# Shaping an antibody Fv against the RQC P-site tRNA stabilizing factor

The starting design is an antibody Fv whose two chains, VH and VL, sit across a loop of the target, the RQC P-site tRNA stabilizing factor. Nothing here was measured: every structure and every effect on binding is a computed prediction.

Target: MRVDKFLNVVNITKRRAISEDMCKSGVVGINGVIVKASKEVKVDDIITLHFTEYTQKYKVLALPSTKSIPKNAQNEYVVKL

Starting design: VH: QVQLVQSGAELKKPGSSVKVSCKASGYINSGYYMNWVKQAPGQGLEWIGRILMSDGETHYNQDFKDKATLTVDKSTNTAYMELSSLRSEDTAVYYCARTELNAFSDWGQGTLVTVSS VL: DIQMTQSPSTLSASVGDRVTITCKASENISYVVSWYQQKPGKAPKLLIYGASKLETGVPSRFSGSGSGTDFTLTISSLQPDDFATYYCGQVQEDGTTFGQGTKVEVK

Here is the predicted structure of the unmutated complex.
């Protein structure tokens, strides 16, 4: 699953367009390397989001098999670090 | 603090192989790349490849694809680089380095590999 | 492969001098540049990442600037501890390349 889609499916971003814009702006990293929107996410990856004032890291626990998940299921797929 | 400790110097004959280790300490998570860098005597830095410590995914500099093999022991946070079919031009100091924020934030102390007849 | 070209290859300077080292990438790499210091017999040490961000514990006399293809490392007032070889580098999904190095030596 592409990182831009993953961020939206697991409700880290509210809209798919936000995820794509973040990747284009070079603020999405996986395992310490800034990646393109097309980068595939794997279980145990560390995703880093570089916001203006802080960074947020997530550990990937599982990949969703659906195009959306309930918001209360987020912690089955990622954990904030 | 993150520390990378490499195995000791090696003296090898042409045609043999060598395996260099790099043990990381101070980490809880294995979601990072360990890189290997060659520095021949009096020369600059040359990237060999990297390995993802969590699952062993590798990416090689094409110049080293048939020379170097990278592996990881996740349980001990130890990366390995094996150099095969050693020749005199493989004489160098070899470093491991951790990727963070699109940079090599932490470096091992280096391992001298000397290949002589 | 992205080539990184440093200038100059060797630089003679005195304590207190302002030192400028440049690095040119063969294609646009945005701000994804890092600078390293290496002393004889020692591993490289990260100074600057993201073109201009100072690594923890690095003296404030070191600074980095640039974007796109042209990058600069500046030492505002050279100290005795700063005589060393400096490398620029770029780290991407496709791999890593370094500049050829700049040796800063006593004039």
């Amino acid at each position: 699953m592409r990182v831009d889609k993953f961020l939206n499916v697991v409700n880290i971003t509210k809209r798919r367009a936000i995820s794509e814009d973040m990747c284009k702006s070079g603020v999405v990293g996986i395992n310490g390397v800034i990646v393109k929107a097309s980068k595939e996410v794997k279980v145990d990856d560390i995703i880093t989001l570089h916001f203006t004032e802080y960074t947020q890291k997530y550990k990937v626990l599982a990949l969703p098999s659906t195009k959306s998940i309930p918001k209360n299921a987020q912690n089955e797929y990622v954990v904030k670090l | 603090q993150v520390q990378l400790v490499q195995s000791g110097a090696e003296l090898k004959k042409p045609g043999s192989s060598v395996k260099v280790s790099c043990k990381a300490s101070g980490y809880i998570n294995s979601g990072y790349y360990m890189n290997w860098v060659k520095q021949a005597p009096g020369q600059g830095l040359e990237w060999i490849g990297r390995i993802l410590m969590s699952d062993g995914e590798t990416h090689y500099n094409q110049d080293f694809k048939d020379k170097a093999t990278l592996t990881v022991d996740k349980s001990t946070n130890t990366a390995y680089m094996e150099l095969s079919s050693l020749r005199s031009e493989d004489t160098a100091v070899y470093y491991c380095a951790r990727t963070e924020l699109n940079a090599f934030s932490d470096w091992g102390q280096g391992t001298l590999v000397t290949v002589s007849s | 492969d992205i080539q990184m070209t440093q200038s100059p290859s060797t630089l003679s300077a005195s304590v207190g001098d302002r030192v400028t080292i440049t690095c040119k990438a063969s294609e646009n790499i945005s701000y994804v540049v890092s600078w390293y210091q290496q002393k004889p017999g020692k591993a490289p040490k990260l100074l600057i990442y993201g073109a201009s961000k100072l690594e923890t514990g690095v003296p404030s006399r070191f600074s980095g600037s640039g974007s796109g293809t042209d990058f600069t490392l500046t030492i505002s007032s050279l100290q005795p501890d700063d005589f060393a070889t400096y490398y620029c580098g770029q780290v991407q999904e496709d791999g890593t390349t370094f500049g050829q190095g700049t040796k800063v030596e006593v004039k």

Numbering runs sequentially along each chain. Binder residues are marked VH or VL, and unmarked residues belong to the target.

The target loop runs from Asn31 to Lys36. VH Leu101 and VH Asn102 make backbone hydrogen bonds with Gly32, and VH Asn102 also rests on Val33 and Ile34, bonding to the latter's backbone. VH Tyr33 covers Asn31 and Val33, VH Leu52 meets Asn31, and VH Asn29 lies against Ile46. VL Glu93 reaches Val35 and the backbone of Lys36. Salt bridges join VH Asp55 and VH Glu57 to Lys42, VH Glu100 to Lys57, and framework residue VH Lys74 to Asp44.

Each variant is built on and compared with the incumbent, the best design so far.

## 1. VL Glu93

What happens with serine in place of VL Glu93, in CDR-L3? Predicted binding is sharply reduced. Glutamate lies along Val35 and hydrogen-bonds to the Lys36 backbone, whereas serine, probably too short, keeps no stable contact. The salt bridge from VH Glu100 to Lys57 also disappears. The starting design remains the incumbent.

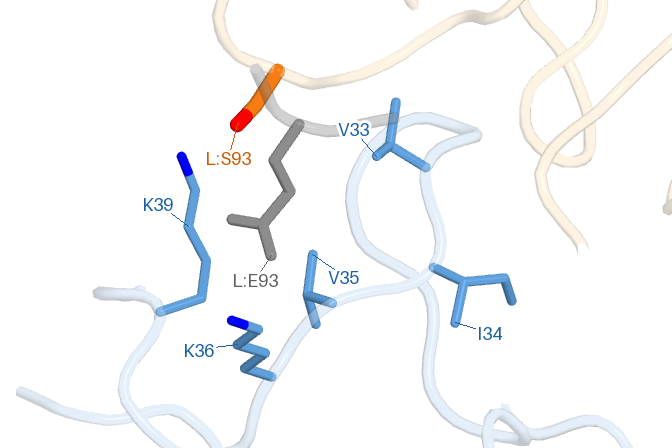
Serine (orange) in place of VL Glu93 (gray), with target residues including Val35 and Lys36 in blue. Each close-up shows one of several predicted models, with close polar atoms joined by dashes; only those that persist from model to model count as bonds in the text.

## 2. VH Asn29 and VH Tyr33

How does CDR-H1 take glycine in place of VH Asn29 and isoleucine in place of VH Tyr33? The variant is predicted to bind worse and is dropped. Glycine has no side chain to lay against Ile46, and isoleucine only grazes Asn31 and Val33, which the broad ring covered. VH Leu101 gains His50, but contacts with Asp44, Ile34 and Val35 are lost elsewhere. Either mutation could be responsible.

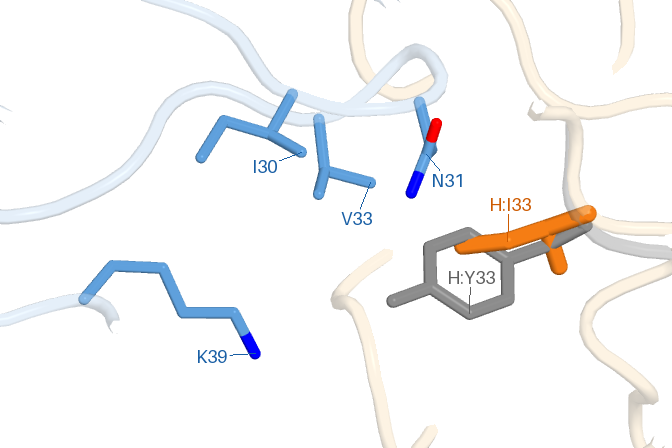
Isoleucine in place of VH Tyr33, near target Asn31 and Val33.

## 3. VH Gly31 and VH Leu101

What about aspartate in place of VH Gly31, in CDR-H1, with tyrosine in place of VH Leu101, in CDR-H3? The pair is much less likely to bind, by the model, and is discarded. No reliable placement emerges, so any explanation is tentative. The glycine sat close to Asn31, Asp44 and Ile46, where a new carboxylate might be crowded or repelled. Tyrosine might also disturb the backbone bond to Gly32.

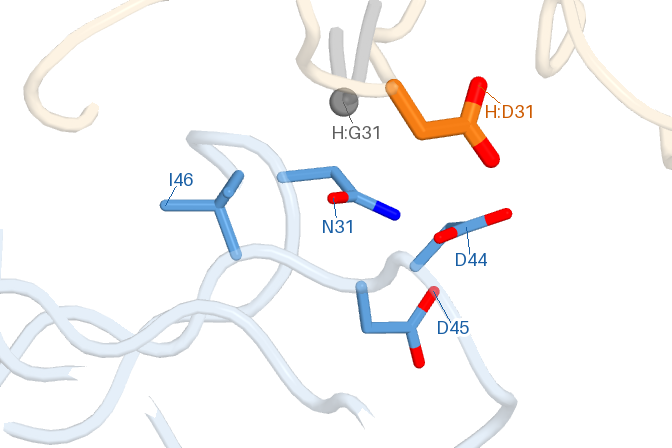
Aspartate in place of VH Gly31, near target Asn31, Asp44 and Ile46.

## 4. VL Glu93

And if arginine goes in place of VL Glu93? This is predicted to weaken binding greatly, so glutamate stays. The model cannot settle on a complex, and the contacts with Val35 and Lys36 have no clear replacement. Arginine has ample length, but it plausibly brings positive charge too near Lys36 and Lys39.

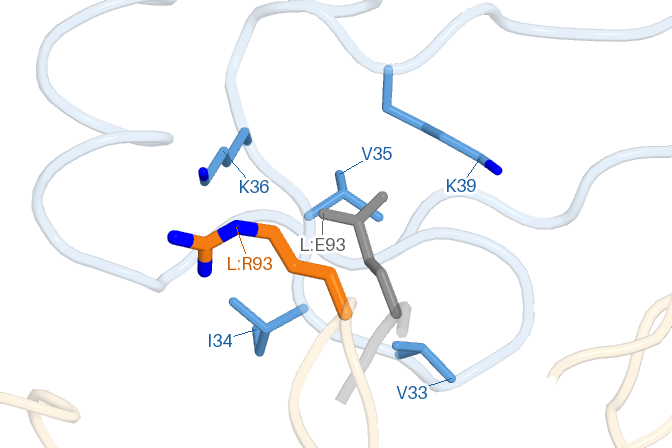
Arginine in place of VL Glu93, near target Val35, Lys36 and Lys39.

## 5. VH Leu101 and VL Val91

What follows from changing both third CDRs, with asparagine in place of VH Leu101 and isoleucine in place of VL Val91? Predicted binding is improved, and this variant becomes the incumbent. Isoleucine, one carbon larger, reaches the hydrophobic Val33, with which valine had no lasting contact. Asparagine gives up the backbone bond to Gly32 and only brushes that residue and His50.

Elsewhere VH Glu57 gains a salt bridge to Lys39, while VH Lys74 loses Asp44 and VH Asn102 loses Val33. The new packing is an appealing explanation, but neither mutation is tested alone.

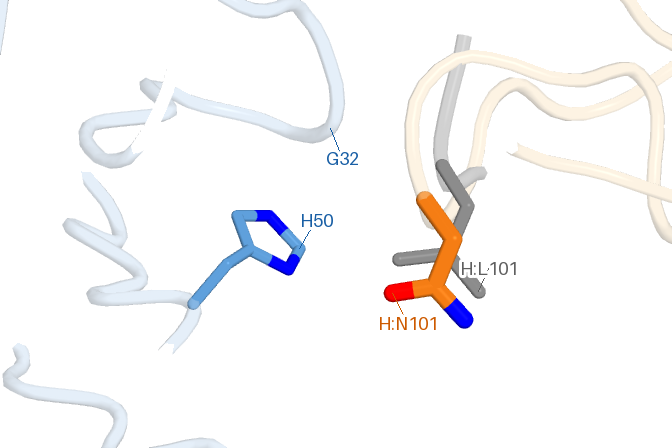
Asparagine in place of VH Leu101, near target Gly32 and His50.

## 6. VH Asn102 and VL Tyr31

What comes of isoleucine in place of VH Asn102, in CDR-H3, and alanine in place of VL Tyr31, in CDR-L1? The variant is predicted to bind far worse and is set aside. Isoleucine keeps the backbone bond to Gly32 and rests on Ile34 and His50, but it has no amide to bond with the Ile34 backbone. Alanine loses the hydrogen bond that tyrosine makes in the incumbent to the Gly26 backbone. Added hydrophobic contact apparently cannot make up for these combined losses.

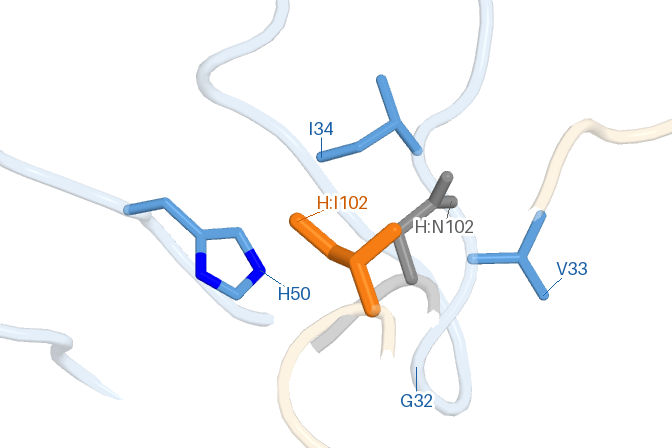
Isoleucine in place of VH Asn102, near target Gly32, Ile34 and His50.

## 7. VH Ser105

Does glutamate in place of VH Ser105, late in CDR-H3, make a difference? It is predicted to weaken binding, and serine is retained. Neither residue holds a contact with the target, so the contacts do not explain the result. An indirect effect on the loop's shape is possible.

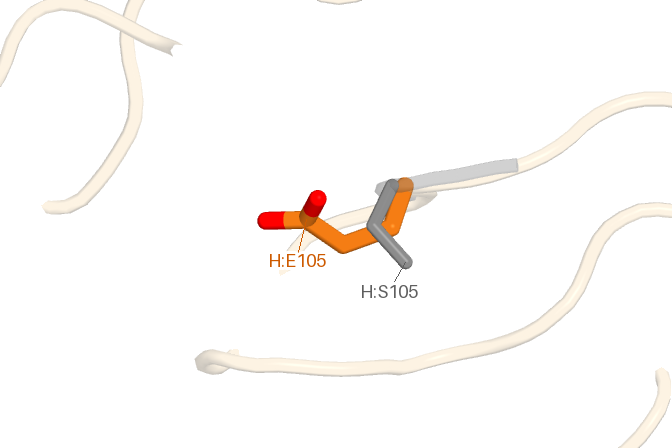
Glutamate in place of VH Ser105, with no target residue near enough to draw.

## 8. VH Tyr32 and VH Glu57

Suppose histidine goes in place of VH Tyr32, in CDR-H1, and tryptophan in place of VH Glu57, in CDR-H2: what then? Predicted binding is heavily reduced, and the incumbent stands. Histidine skims Asn31 much as tyrosine did. Tryptophan forfeits the salt bridges to Lys39 and Lys42 and hardly meets the latter. Losing an acid between two lysines seems the likelier cause, though it is not isolated.

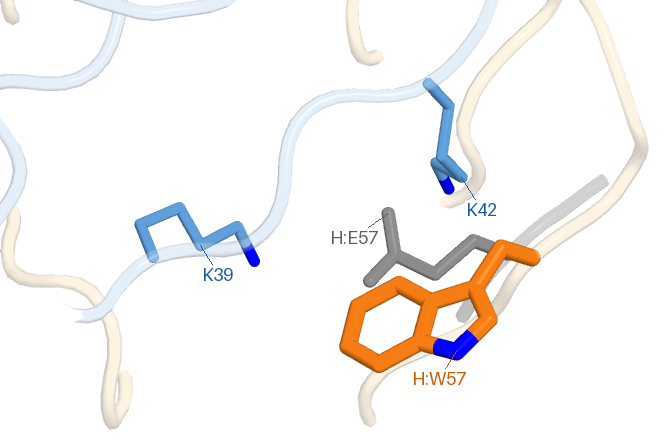
Tryptophan in place of VH Glu57, near target Lys39 and Lys42.

## 9. VH Asn29

What does histidine in place of VH Asn29 do? Predicted binding is essentially unchanged, so the incumbent is kept. The ring lies against Ile46 as the amide did, suggesting that either shape serves at this edge. VL Tyr31 gains packing on Gly26, while VH Glu57 loses its bridge to Lys39.

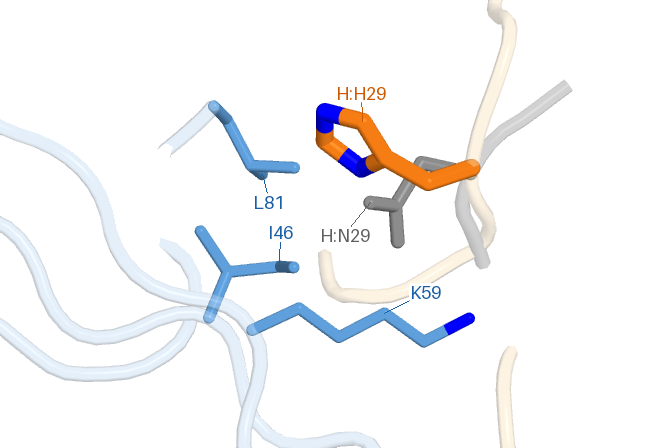
Histidine in place of VH Asn29, near target Ile46, Lys59 and Leu81.

## 10. VH Leu52 and VH Asn102

How does the design fare with isoleucine in place of VH Leu52, in CDR-H2, and aspartate in place of VH Asn102? It is far less likely to bind, by the model, and neither mutation is kept. With no dependable complex to inspect, we can only reason from chemistry. Aspartate resembles asparagine in shape but cannot donate a side-chain hydrogen bond, which the Ile34 backbone may require. Isoleucine branches earlier than leucine and may fit Asn31 poorly.

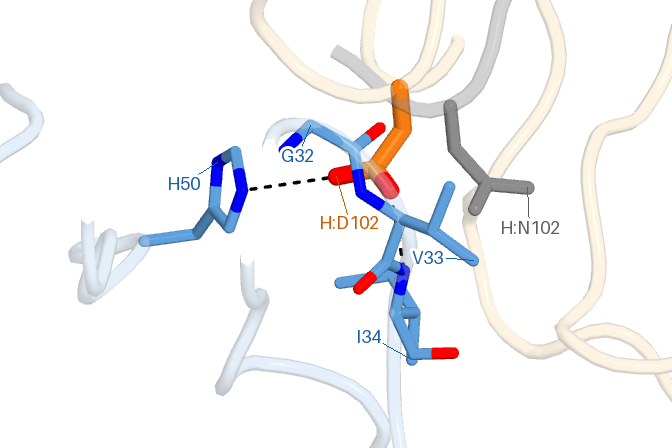
Aspartate in place of VH Asn102, near target Gly32, Val33 and Ile34.

## 11. VL Ser30 and VL Gln92

What is the effect of leucine in place of VL Ser30, in CDR-L1, and asparagine in place of VL Gln92, in CDR-L3? Together they are predicted to strengthen binding, giving a new incumbent. Leucine lightly touches Lys24, Ser25 and Gly26 at the end of a target helix, where serine had no steady partner. Asparagine, like glutamine, just grazes Val33.

VL Tyr31 now packs against Gly26 and VL Glu93 against Lys39, although VH Glu57 loses its Lys39 bridge. The pair may help by settling the neighbouring VL residues onto the target.

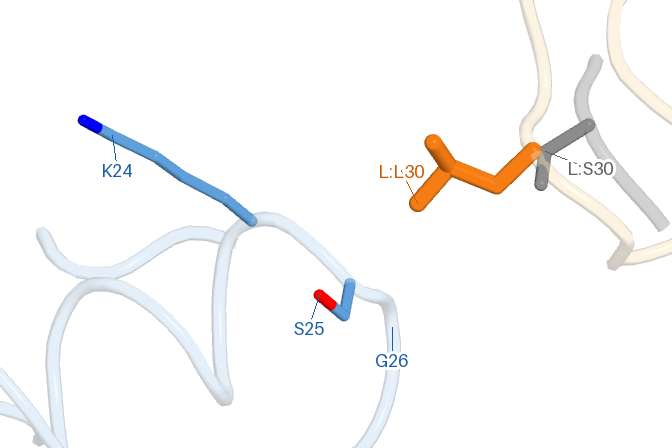
Leucine in place of VL Ser30, near target Lys24, Ser25 and Gly26.

## 12. VH Thr99 and VL Leu30

Where do we land with isoleucine in place of VH Thr99, in CDR-H3, and arginine in place of VL Leu30? Predicted binding is reduced, and the incumbent holds. Isoleucine keeps threonine's contact with Gly32 and adds Val33. Arginine brushes the same residues as leucine, plus Ile34, while VL Glu93 slips off Lys39. Positive charge near Lys24, or the loss of threonine's hydroxyl, might outweigh the added contact.

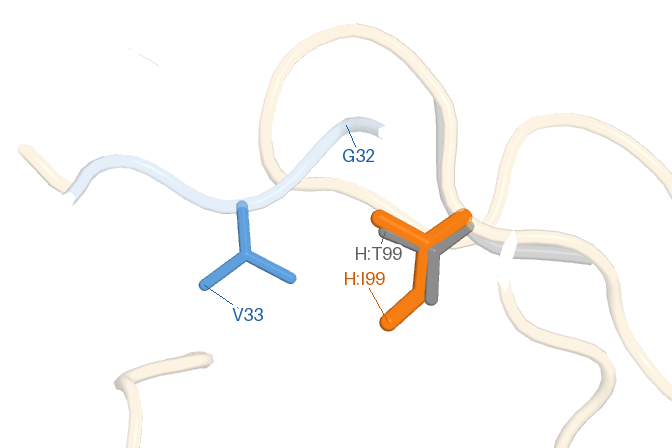
Isoleucine in place of VH Thr99, near target Gly32 and Val33.

## 13. VH Leu52 and VH Glu100

What if isoleucine in place of VH Leu52 comes with tyrosine in place of VH Glu100, in CDR-H3? The variant is predicted to bind much worse and goes no further. Neutral tyrosine cannot keep the salt bridge to Lys57 and scarcely reaches it. Isoleucine only skims Asn31 and Lys42, where leucine sat firmly on Asn31, and a new backbone bond from VH Gly31 to Asn31 does not compensate. Isoleucine here has featured in two large predicted losses, but never alone.

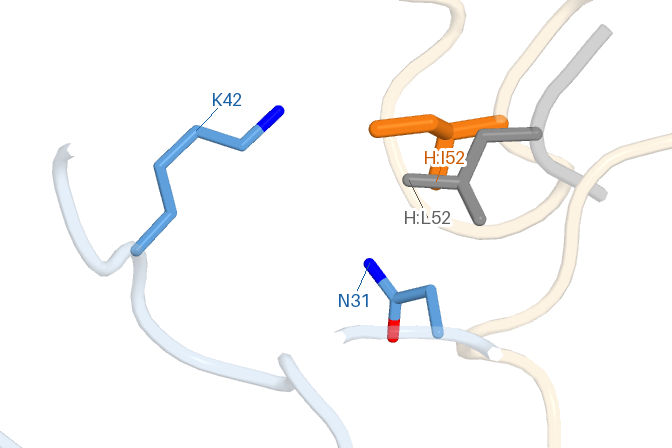
Isoleucine in place of VH Leu52, near target Asn31 and Lys42.

## 14. VH Tyr33 and VL Leu30

What do we get from histidine in place of VH Tyr33 and tyrosine in place of VL Leu30? Predicted binding falls steeply, leaving the incumbent as it is. Histidine hydrogen-bonds to the Asn31 backbone but gives up the packing on Asn31 and Val33. The new VL tyrosine retains only a faint touch on Lys24. As in variant 2, a smaller residue uncovers Asn31 and Val33, hinting that the full ring matters, though both variants carry a second mutation.

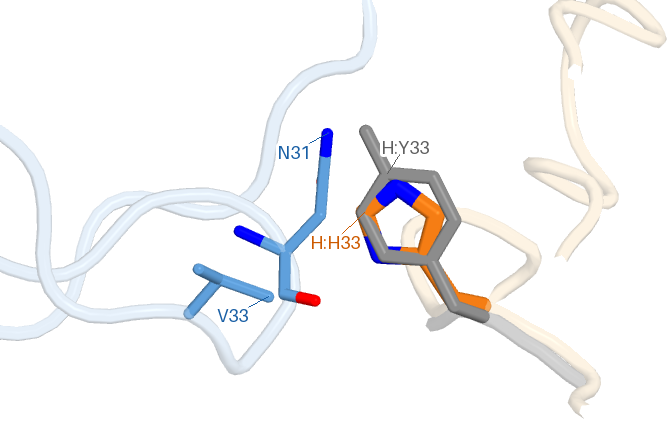
Histidine in place of VH Tyr33, near target Asn31 and Val33.

## 15. VL Val32

How does leucine in place of VL Val32, in CDR-L1, turn out? It is predicted to bind better and takes over as the incumbent. Both side chains pack against Ile34, so no new partner accounts for the gain. Leucine's extra reach may make a snugger hydrophobic fit. Here the credit belongs to a single mutation.

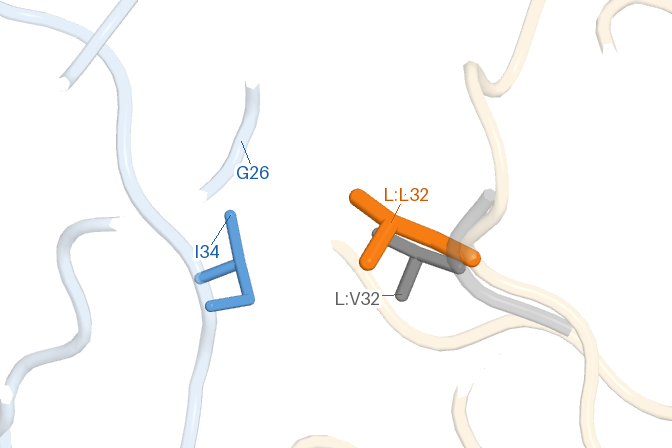
Leucine in place of VL Val32, near target Gly26 and Ile34.

## 16. VH Asn29 and VL Glu93

What about threonine in place of VH Asn29, with glutamine in place of VL Glu93? Predicted binding stays about the same, and the incumbent is retained. Threonine lets go of Ile46. Glutamine keeps the hydrogen bond to the Lys36 backbone and leans on Lys36 instead of Val35 and Lys39. Set beside serine and arginine, this suggests that VL position 93 needs glutamate's length and a polar tip without positive charge, but perhaps not an acid.

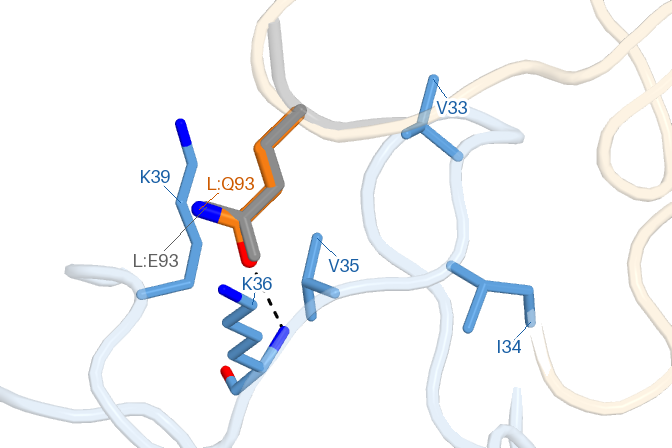
Glutamine in place of VL Glu93, near target Val35, Lys36 and Lys39.

## 17. VH Asp55 and VL Leu32

What happens with serine in place of VH Asp55, in CDR-H2, and isoleucine in place of VL Leu32? The pair is predicted to weaken binding and is not adopted. Serine loses the salt bridge to Lys42, while isoleucine still rests on Ile34. VH Asn101 gains His50 and VH Asn102 gains Val33, but VL Glu93 loses Lys39. The missing acid may be the cause, or isoleucine, branched near the backbone like valine, may fit less well than leucine.

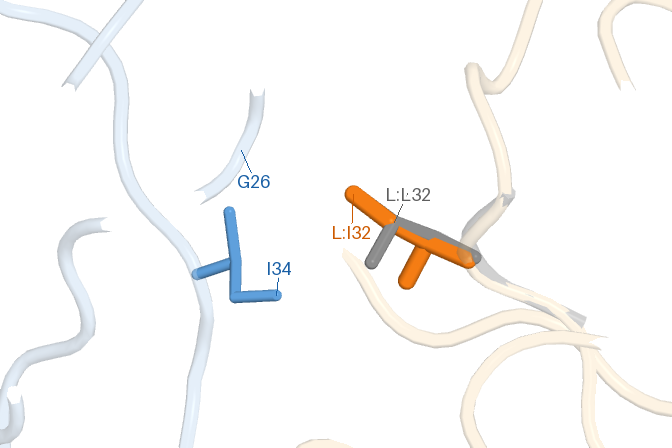
Isoleucine in place of VL Leu32, near target Gly26 and Ile34.

## The resulting design

The best design is variant 15, which carries VH Asn101 and VL Leu30, Leu32, Ile91 and Asn92. It is predicted to bind far better than the starting design. Its interface is modelled with confidence and again includes the bridge from VH Glu57 to Lys39.

Final design: VH: QVQLVQSGAELKKPGSSVKVSCKASGYINSGYYMNWVKQAPGQGLEWIGRILMSDGETHYNQDFKDKATLTVDKSTNTAYMELSSLRSEDTAVYYCARTENNAFSDWGQGTLVTVSS VL: DIQMTQSPSTLSASVGDRVTITCKASENILYLVSWYQQKPGKAPKLLIYGASKLETGVPSRFSGSGSGTDFTLTISSLQPDDFATYYCGQINEDGTTFGQGTKVEVK

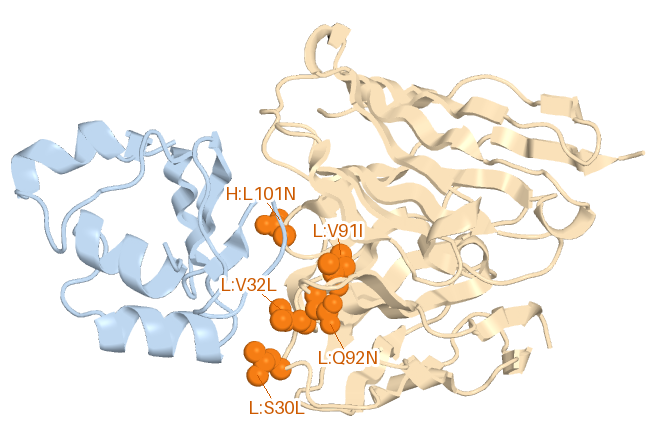
The final complex, with the target pale blue, the binder pale orange and the side chains changed from the start as orange spheres.

## What this target wants

The predictions favor close cover of the loop from Asn31 to Lys36. That means aliphatic side chains on its hydrophobic residues, VL Ile91 on Val33 and VL Leu32 on Ile34, with the broad VH Tyr33 ring and VH Leu52 over Asn31. They also favor hydrogen bonds to exposed target backbone: VH Asn102 to Gly32 and Ile34, VL Tyr31 to Gly26, and glutamate or glutamine at VL position 93 to Lys36. Around this core, acids at VH positions 55, 57 and 100 pair with Lys39, Lys42 and Lys57. VH position 29 appears comparatively tolerant.

The predictions argue against a short or positive side chain at VL position 93 and against glutamate at VH position 105. With less certainty, because these mutations came in pairs, they also discourage removing the VH acids, shrinking VH Tyr33, or giving up the VH Asn102 amide.